Side-chain replacements in a minibinder against adenosylcobinamide kinase

The target is adenosylcobinamide kinase from Clostridia.

Target sequence: MWLITGGAYQGKLEYAMQCTGIKKEDIADGAICDIEEIMKKPMVNCFHLWIARMLKDEQDVMTLVEKIMKNNPHIVFVVDELGCGIVPINSFDRMYRETTGRICCRIASRAKCVHRVICGVGVVIKND

Starting binder sequence: SSPLEREAAQRILDLARRNGLSAETLRSLRERVRKGNLAMVISIVVQGTRSPSVRARAIAIYNEYYRRKAQ

Predicted structure:
């Protein structure tokens, strides 16, 4: 299990594809995919967007993430770092930032490798 | 899954076995090869080896599959 994180537009997907060799056809798109696709594919991109969709659908997102990690223990998560910039006013956006942060901490605790991508350059944070 | 995908998955499993990947990794690979899930097979090998040579050879088999599939 790997976690690749960083700010928006830092080249995380290109970095993840270069590191793993995984082709875009085998990458779930967190903006539109269902959980069954995430469980069957080696990588999910835009996982923060999938989290947002599950929260808007009033799902227990942490329970769903635990299910993903159990059923697909070799998945690569590609996730935007949230919480940079202006603090959100509305309660949903605060919950979204908090929940995504807690999920990323949980993923990072299980992951063998955690990379942070800054301007297309990966920094290894964890490498077990 | 197609016979082409299963063939590529089996070649990656054989590569992993010959290069001494762990029994746990090989067990996970065999399960995915039986299902013909090449995408999962490549992820397990890439994560299961620290050898750049083994990783590059596995990726080459995976890329060959996509070239042949596109024809």
């Amino acid at each position: 299990m790997w976690l690749i994180t960083g700010g928006a537009y830092q080249g995380k997907l290109e970095y993840a594809m270069q590191c793993t060799g995984i082709k875009k056809e085998d990458i779930a798109d967190g903006a539109i995919c269902d959980i069954e696709e995430i469980m069957k594919k080696p990588m999910v991109n835009c996982f923060h967007l999938w989290i947002a969709r599950m929260l808007k659908d009033e799902q227990d997102v942490m329970t769903l993430v635990e299910k993903i990690m159990k059923n697909n223990p070799h998945i690569v998560f590609v996730v935007d770092e949230l919480g940079c910039g202006i603090v959100p006013i509305n309660s949903f956006d605060r919950m979204y930032r908090e929940t995504t942060g807690r999920i990323c901490c949980r993923i990072a605790s299980r992951a063998k490798c955690v990379h942070r991508v800054i301007c297309g350059v990966g920094v290894v944070i964890k490498n077990d | 899954s197609s016979p082409l995908e299963r063939e590529a998955a089996q070649r990656i499993l054989d590569l992993a076995r010959r290069n001494g990947l762990s029994a746990e990794t090989l067990r996970s690979l065999r399960e995915r090869v039986r299902k013909g899930n090449l995408a999962m097979v490549i992820s397990i090998v890439v994560q299961g080896t620290r050898s750049p040579s083994v990783r590059a050879r596995a990726i080459a088999i995976y890329n060959e599959y996509y070239r042949r599939k596109a024809q």

All structures and binding outcomes described here are computed predictions, and none is an experimental measurement.

The first replacement is Y66→Q, in helix 4 of the binder, and its predicted effect is a large drop in target engagement relative to the starting design. The tyrosine lies against target K23 and E25 and hydrogen-bonds to target D26. Glutamine keeps only the contact with K23, and binder M40 and S43 also lose some of their packing. The likely lesson is that a polar tip is not enough here: tyrosine offers a broad ring to pack with and holds its hydroxyl within reach of the aspartate. Y66 stays.

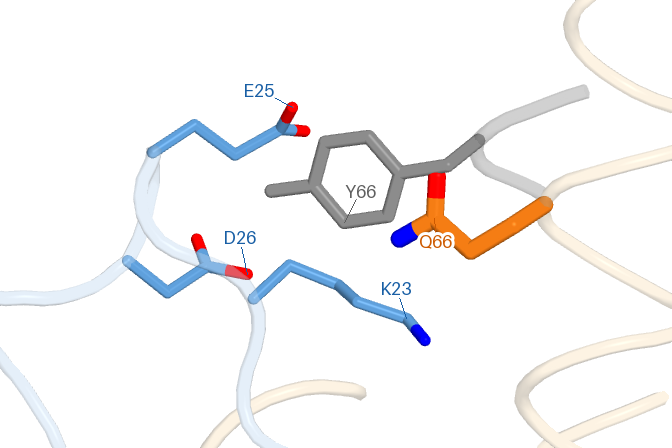
Y66→Q beside target K23, E25 and D26, with the old side chain in gray, the new one in orange and target residues in blue. Throughout, dashed lines are the polar contacts of just the one model drawn; some don't hold up in repeat predictions, and the text doesn't count them.

With A39→I in place in helix 3, the binder is predicted to fall far short of the best design so far, which is still the starting one. The alanine methyl group sits against target D26 and P42. With isoleucine, the binder cannot be placed reliably on the target, so there are no new contacts to read. A reasonable inference is that the surfaces meet too closely here to admit a larger side chain.

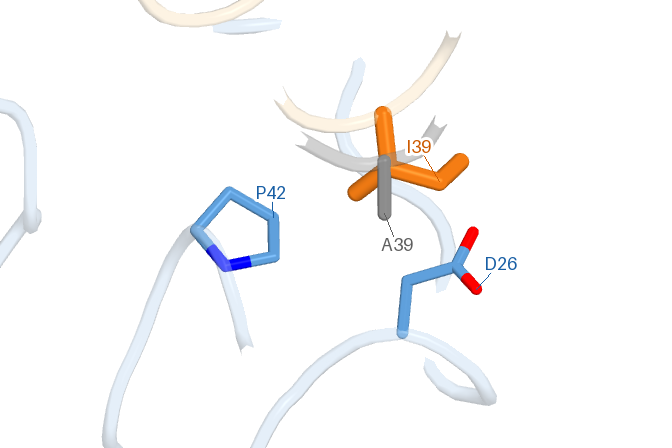
A39→I with target D26 and P42.

One would expect the Q47→S variant to bind much more weakly than the best design so far. From helix 3, the glutamine hydrogen-bonds to the backbone of target M1 and H74 and rests against target W2 and H74. The serine variant yields no dependable model of the complex. Serine can form hydrogen bonds too, but it is probably too short to bridge these separate stretches of backbone.

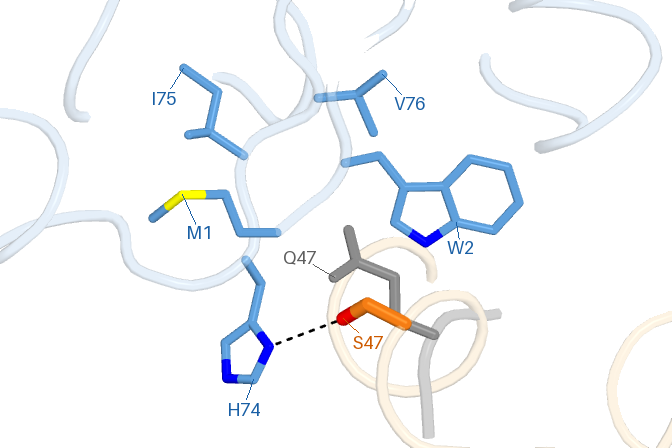
Q47→S with target M1, W2, H74, I75 and V76.

The modelled effect of S28→N, in helix 2, is reduced engagement relative to the best design so far. Serine only grazes target H74, whereas the longer asparagine packs against it. The contacts do not explain the decline, which shows that an added contact need not be a gain. Serine is retained.

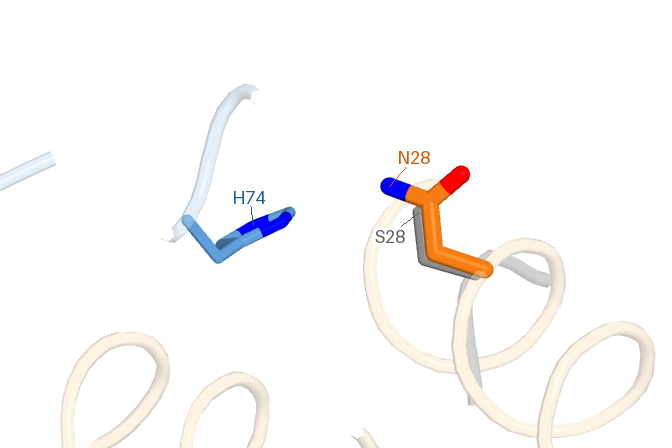
S28→N with target H74.

With R32→K/Y62→E in place, the binder is predicted to underperform the best design so far by a wide margin, and its position on the target becomes uncertain. Binder R32, in helix 2, makes only glancing contact with target N71. Binder Y62, in helix 4, does much more, packing against target I22 and K23 and hydrogen-bonding to the K23 backbone and to target D26. Glutamate removes the ring and would bring a negative charge near that aspartate. This makes it the likelier cause, although neither replacement is tested alone.

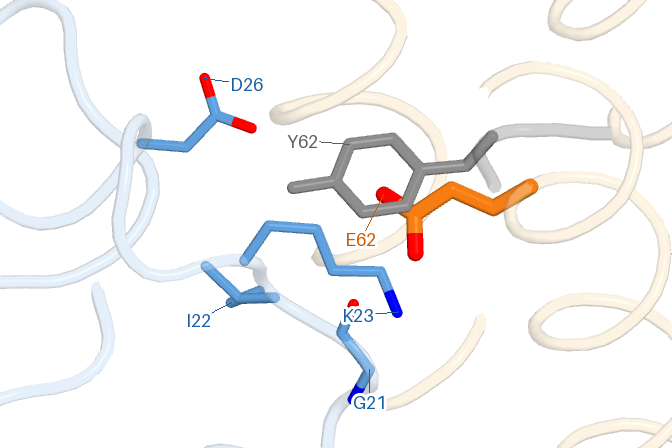
Y62→E with target G21, I22, K23 and D26.

The S51→D variant would be expected to bind more tightly than the best design so far. The position lies in a binder loop, where neither serine nor aspartate makes lasting contact with the target. Next door, however, binder R50 gains a hydrogen bond to the backbone of target N127. The benefit may therefore be indirect, perhaps through the shape or charge of the loop. D51 is carried forward.

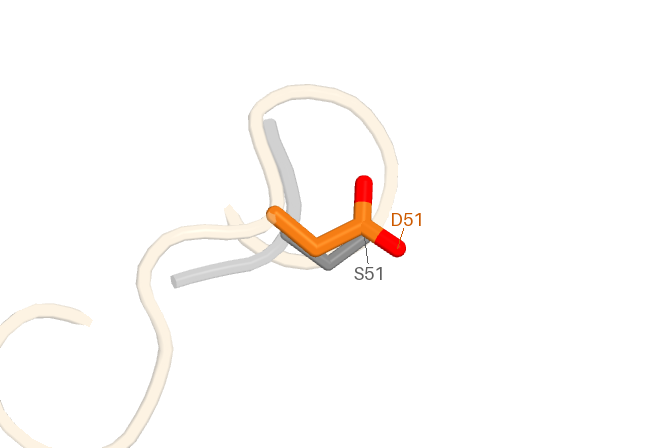
S51→D, with no target residue near enough to be drawn.

For Y66→R, predicted engagement is lower than for the best design so far. Arginine keeps the packing against target K23 and forms a salt bridge with target E25, but gives up the hydrogen bond to target D26. Binder Y62 also loses its hold on target I22 and the K23 backbone, and binder R50 loses its bond to the backbone of target D128. The salt bridge apparently cannot repay these losses, and tyrosine stays.

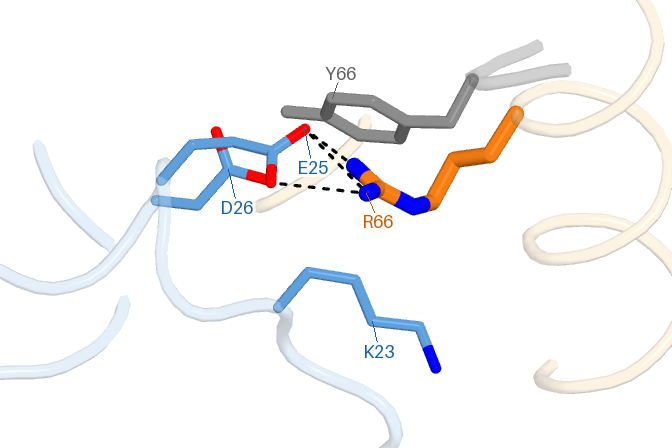
Y66→R with target K23, E25 and D26.

With S43→V/Y66→R in place, the binder is predicted to roughly match the best design so far. In helix 3, valine keeps the serine's contact with target P42 but cannot make its hydrogen bond to the backbone of target H74. The arginine again pairs with target E25, while lying close to the like charge of target K23. Binder V46 and R55 gain contact with target W2, and binder I59 with target T20, though some contacts with target K40 and I22 disappear. Since Y66→R alone is a setback, valine seems to compensate, suggesting that position 43 suits a nonpolar side chain. Neither replacement is kept.

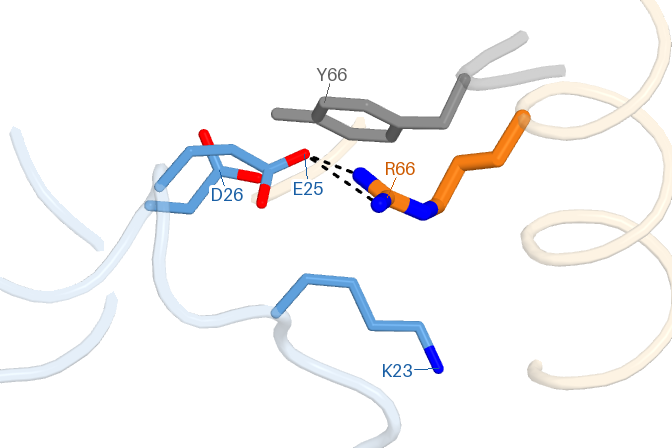
Y66→R in the S43→V/Y66→R variant, with target K23, E25 and D26.

One would expect the I42→L variant to bind more tightly than the best design so far. The isoleucine, in helix 3, only brushes target T20 and I22, while leucine settles against I22. The two side chains are the same size, but leucine branches farther from the backbone, which plausibly puts its bulk where the target can meet it. The gain comes even though binder R50 loses its hydrogen bonds to the backbone of target N127 and D128. L42 is carried forward alongside D51.

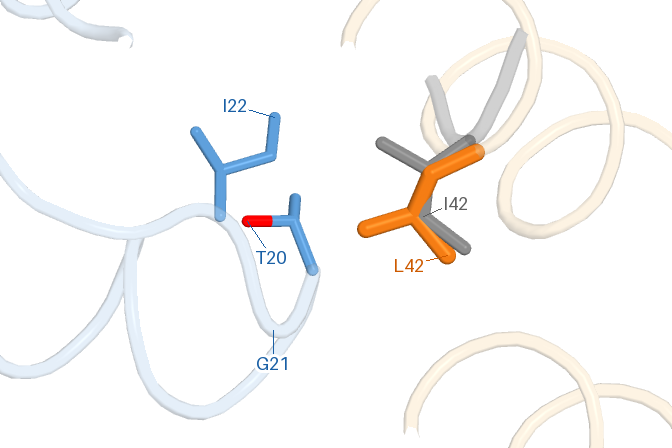
I42→L with target T20, G21 and I22.

The computed effect of Y66→E is a sharp loss of engagement relative to the best design so far. Glutamate still touches target K23, but the hydrogen bond to target D26 is gone, and a negative charge now sits near both that residue and target E25. Binder Y62 again loses contact with target I22 and the K23 backbone. Repulsion probably adds to the cost of removing the ring, and some new packing along binder helix 3 does not rescue the variant.

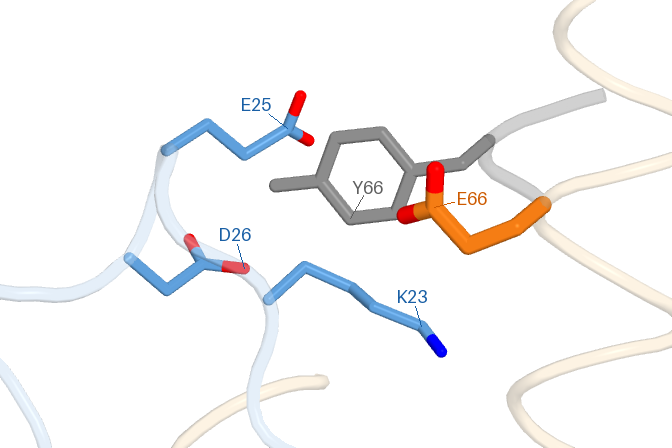
Y66→E with target K23, E25 and D26.

With A39→M in place, the binder is predicted to do far worse than the best design so far. The close fit of alanine against target D26 and P42 gives way to a complex that cannot be modelled with confidence. Methionine is unbranched and flexible, yet it fares like isoleucine, which points to size as the shared problem.

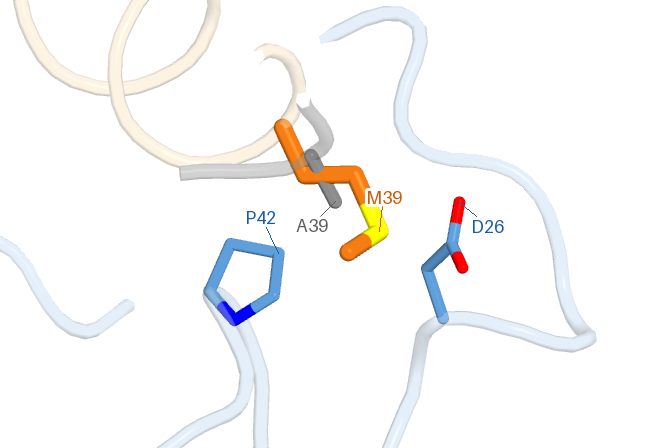
A39→M with target D26 and P42.

The Q47→F variant would be expected to bind far more weakly than the best design so far. The ring lies against target W2 and V76, but the packing against target H74 is lost, as are the hydrogen bonds to the backbone of target M1 and H74. Covering polar backbone groups without offering them a partner is generally costly, and that may be what happens here.

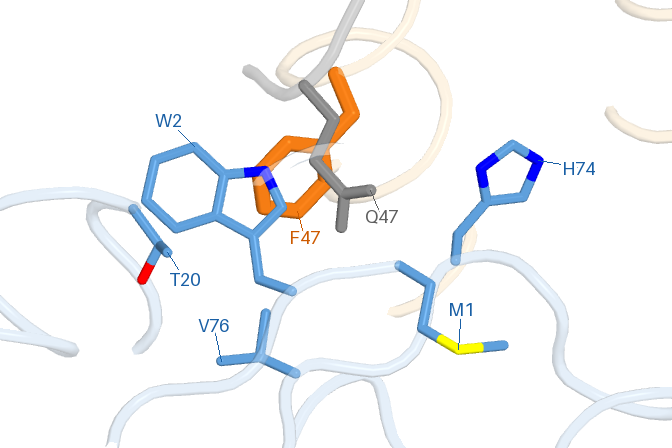
Q47→F with target M1, W2, T20, H74 and V76.

For Q47→I, modelled engagement is greatly reduced relative to the best design so far. Isoleucine reaches target W2 and V76 just as phenylalanine does, and likewise makes none of the glutamine's hydrogen bonds. Because a smaller nonpolar residue also does poorly, the bulk of the ring is unlikely to be the whole explanation. Q47 stays.

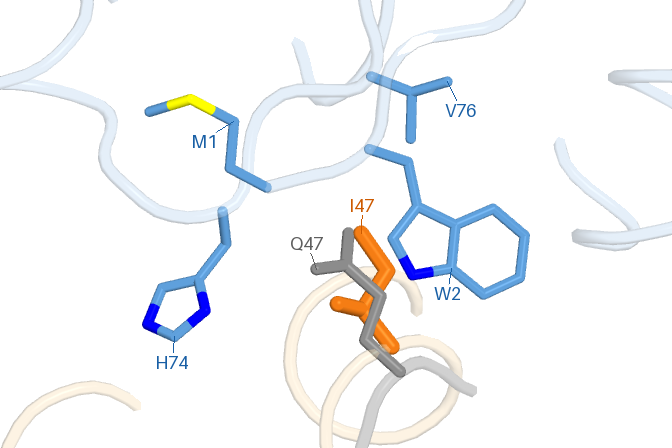
Q47→I with target M1, W2, H74 and V76.

With I59→L in place in helix 4, the binder is predicted to perform about as well as the best design so far. Either side chain rests against target G21, and since glycine has no side chain to fit around, this spot may care little about branching. Binder R55 gains hydrogen bonds to the backbone of target Q18 and C19 without a clear benefit. The replacement is not adopted.

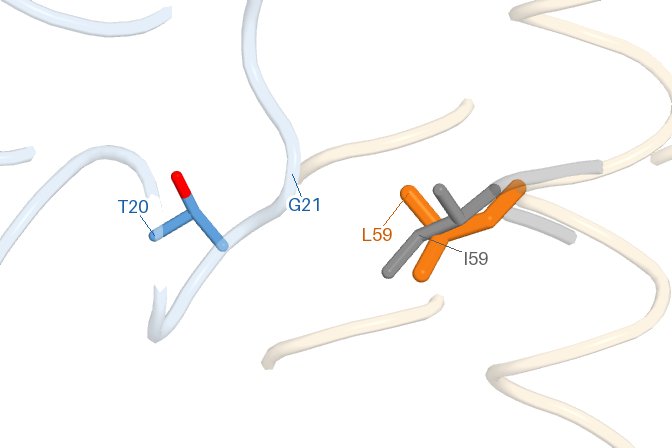
I59→L with target T20 and G21.

One would expect the V46→F variant to bind more weakly than the best design so far. Valine, in helix 3, contacts target T20. Phenylalanine keeps that contact and extends to target C19, while binder R50 regains its bond to the backbone of target N127. These additions do not account for the decline, though the ring may be too large to sit comfortably against the target helix.

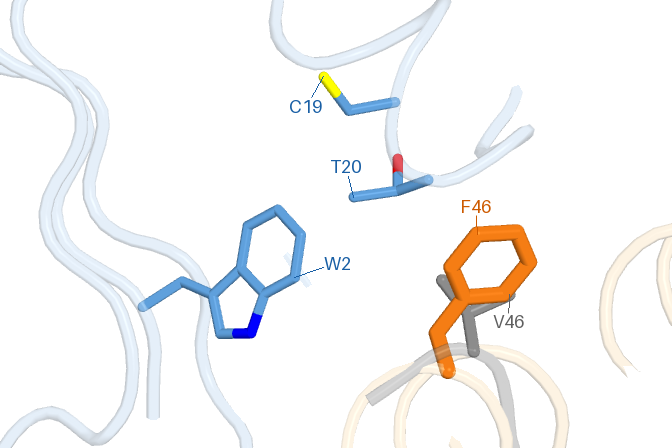
V46→F with target W2, C19 and T20.

The predicted effect of V46→I is engagement comparable to that of the best design so far. Larger than valine by only one carbon, isoleucine touches target W2 as well as T20. Elsewhere, binder R32 gains a hydrogen bond to the backbone of target N71, and binder Y66 loses its packing against target E25. The position seems to tolerate modest growth without rewarding it, and valine remains.

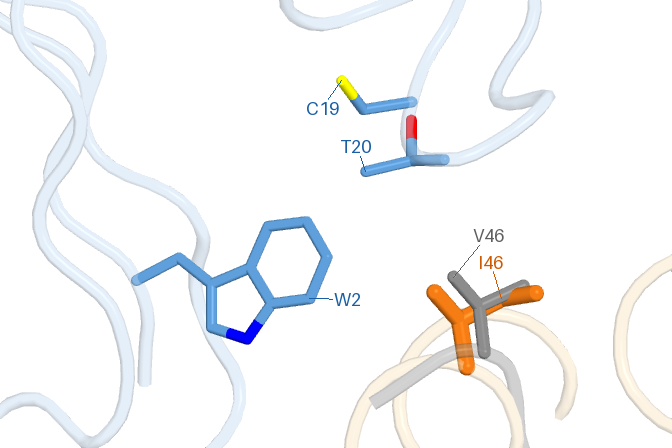
V46→I with target W2, C19 and T20.

With A23→E/S43→I in place, the binder is predicted to outperform the best design so far. Binder position 23, in helix 2, has no persistent target contact as either alanine or glutamate. The serine at position 43 by now only skims target I22, P42, H74 and V76, whereas isoleucine packs against target T20, P42 and V76. New packing also appears between binder V46 and target W2, binder I59 and target T20, and binder Y62 and target D26. Filling a largely nonpolar patch is the plausible explanation and agrees with the earlier hint from valine, but a contribution from the glutamate cannot be excluded. Both replacements are carried forward.

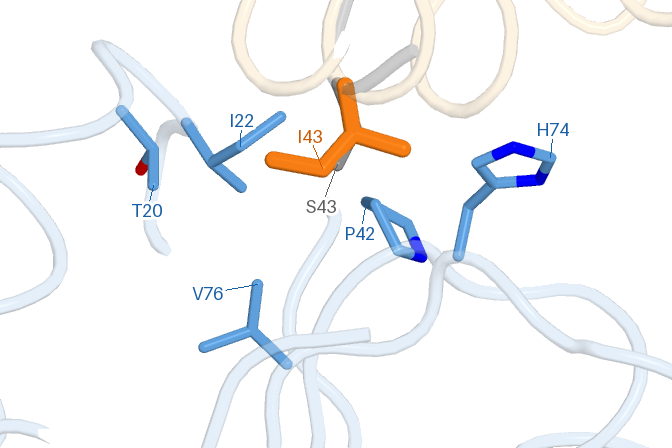
S43→I with target T20, I22, P42, H74 and V76.

On this updated background, the Q47→I variant would be expected to bind much more weakly than the best design so far. This time isoleucine preserves the packing against target W2 and H74, but still lacks the hydrogen bonds to the target backbone. The contacts just gained by binder V46, I59 and Y62 also vanish. Touching the same neighbors is evidently not enough, which strengthens the inference that the glutamine amide is what matters. Q47 is kept.

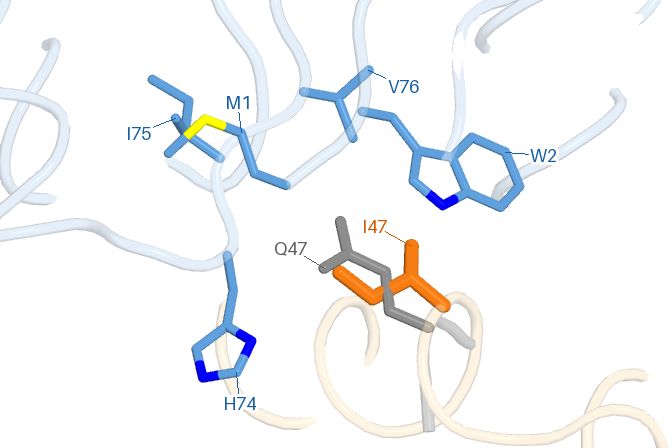
Q47→I with target M1, W2, H74, I75 and V76.

The best design overall carries A23→E/I42→L/S43→I/S51→D. It is predicted to bind far better than the starting design, and its interface is modelled with confidence.

Final binder sequence: SSPLEREAAQRILDLARRNGLSEETLRSLRERVRKGNLAMVLIIVVQGTRDPSVRARAIAIYNEYYRRKAQ

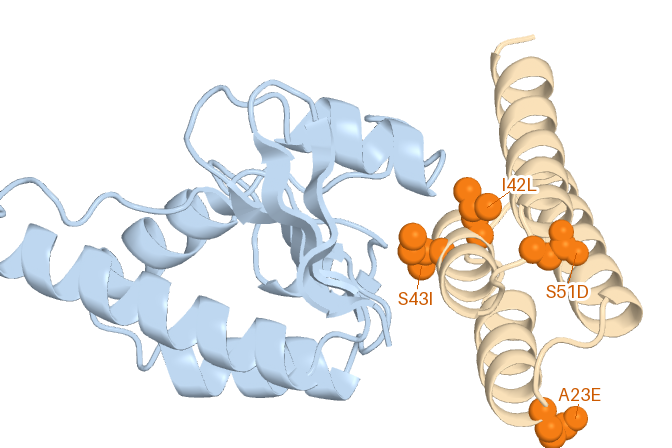
The whole final complex, with the target in pale blue, the binder in pale orange and the side chains that differ from the start as orange spheres.

Against this target, the predictions favor an interface carried by binder helices 3 and 4. On helix 3, they favor a small alanine at 39 against target D26 and P42, and glutamine at 47 to bond with the backbone of target M1 and H74. Between these, medium-sized aliphatic side chains do best: leucine at 42 against target I22, probably isoleucine at 43 over target T20, P42 and V76, and valine or isoleucine at 46. On helix 4, they favor tyrosines at 62 and 66, which lie along target K23 and hydrogen-bond to target D26, while position 59 accepts isoleucine or leucine. Aspartate is preferred to serine at loop position 51, apparently for indirect reasons. Binder N37, M40, I44, R50 and N63 also contact the target, but their preferences are untested.

The predictions argue against bulk at binder position 39, phenylalanine at 46, asparagine at 28 and acidic side chains facing target E25 and D26. They also consistently disfavor giving up the hydrogen bonds of binder Q47 for nonpolar packing, and no tested substitute for binder Y66 matches it on its own, even one that adds a salt bridge.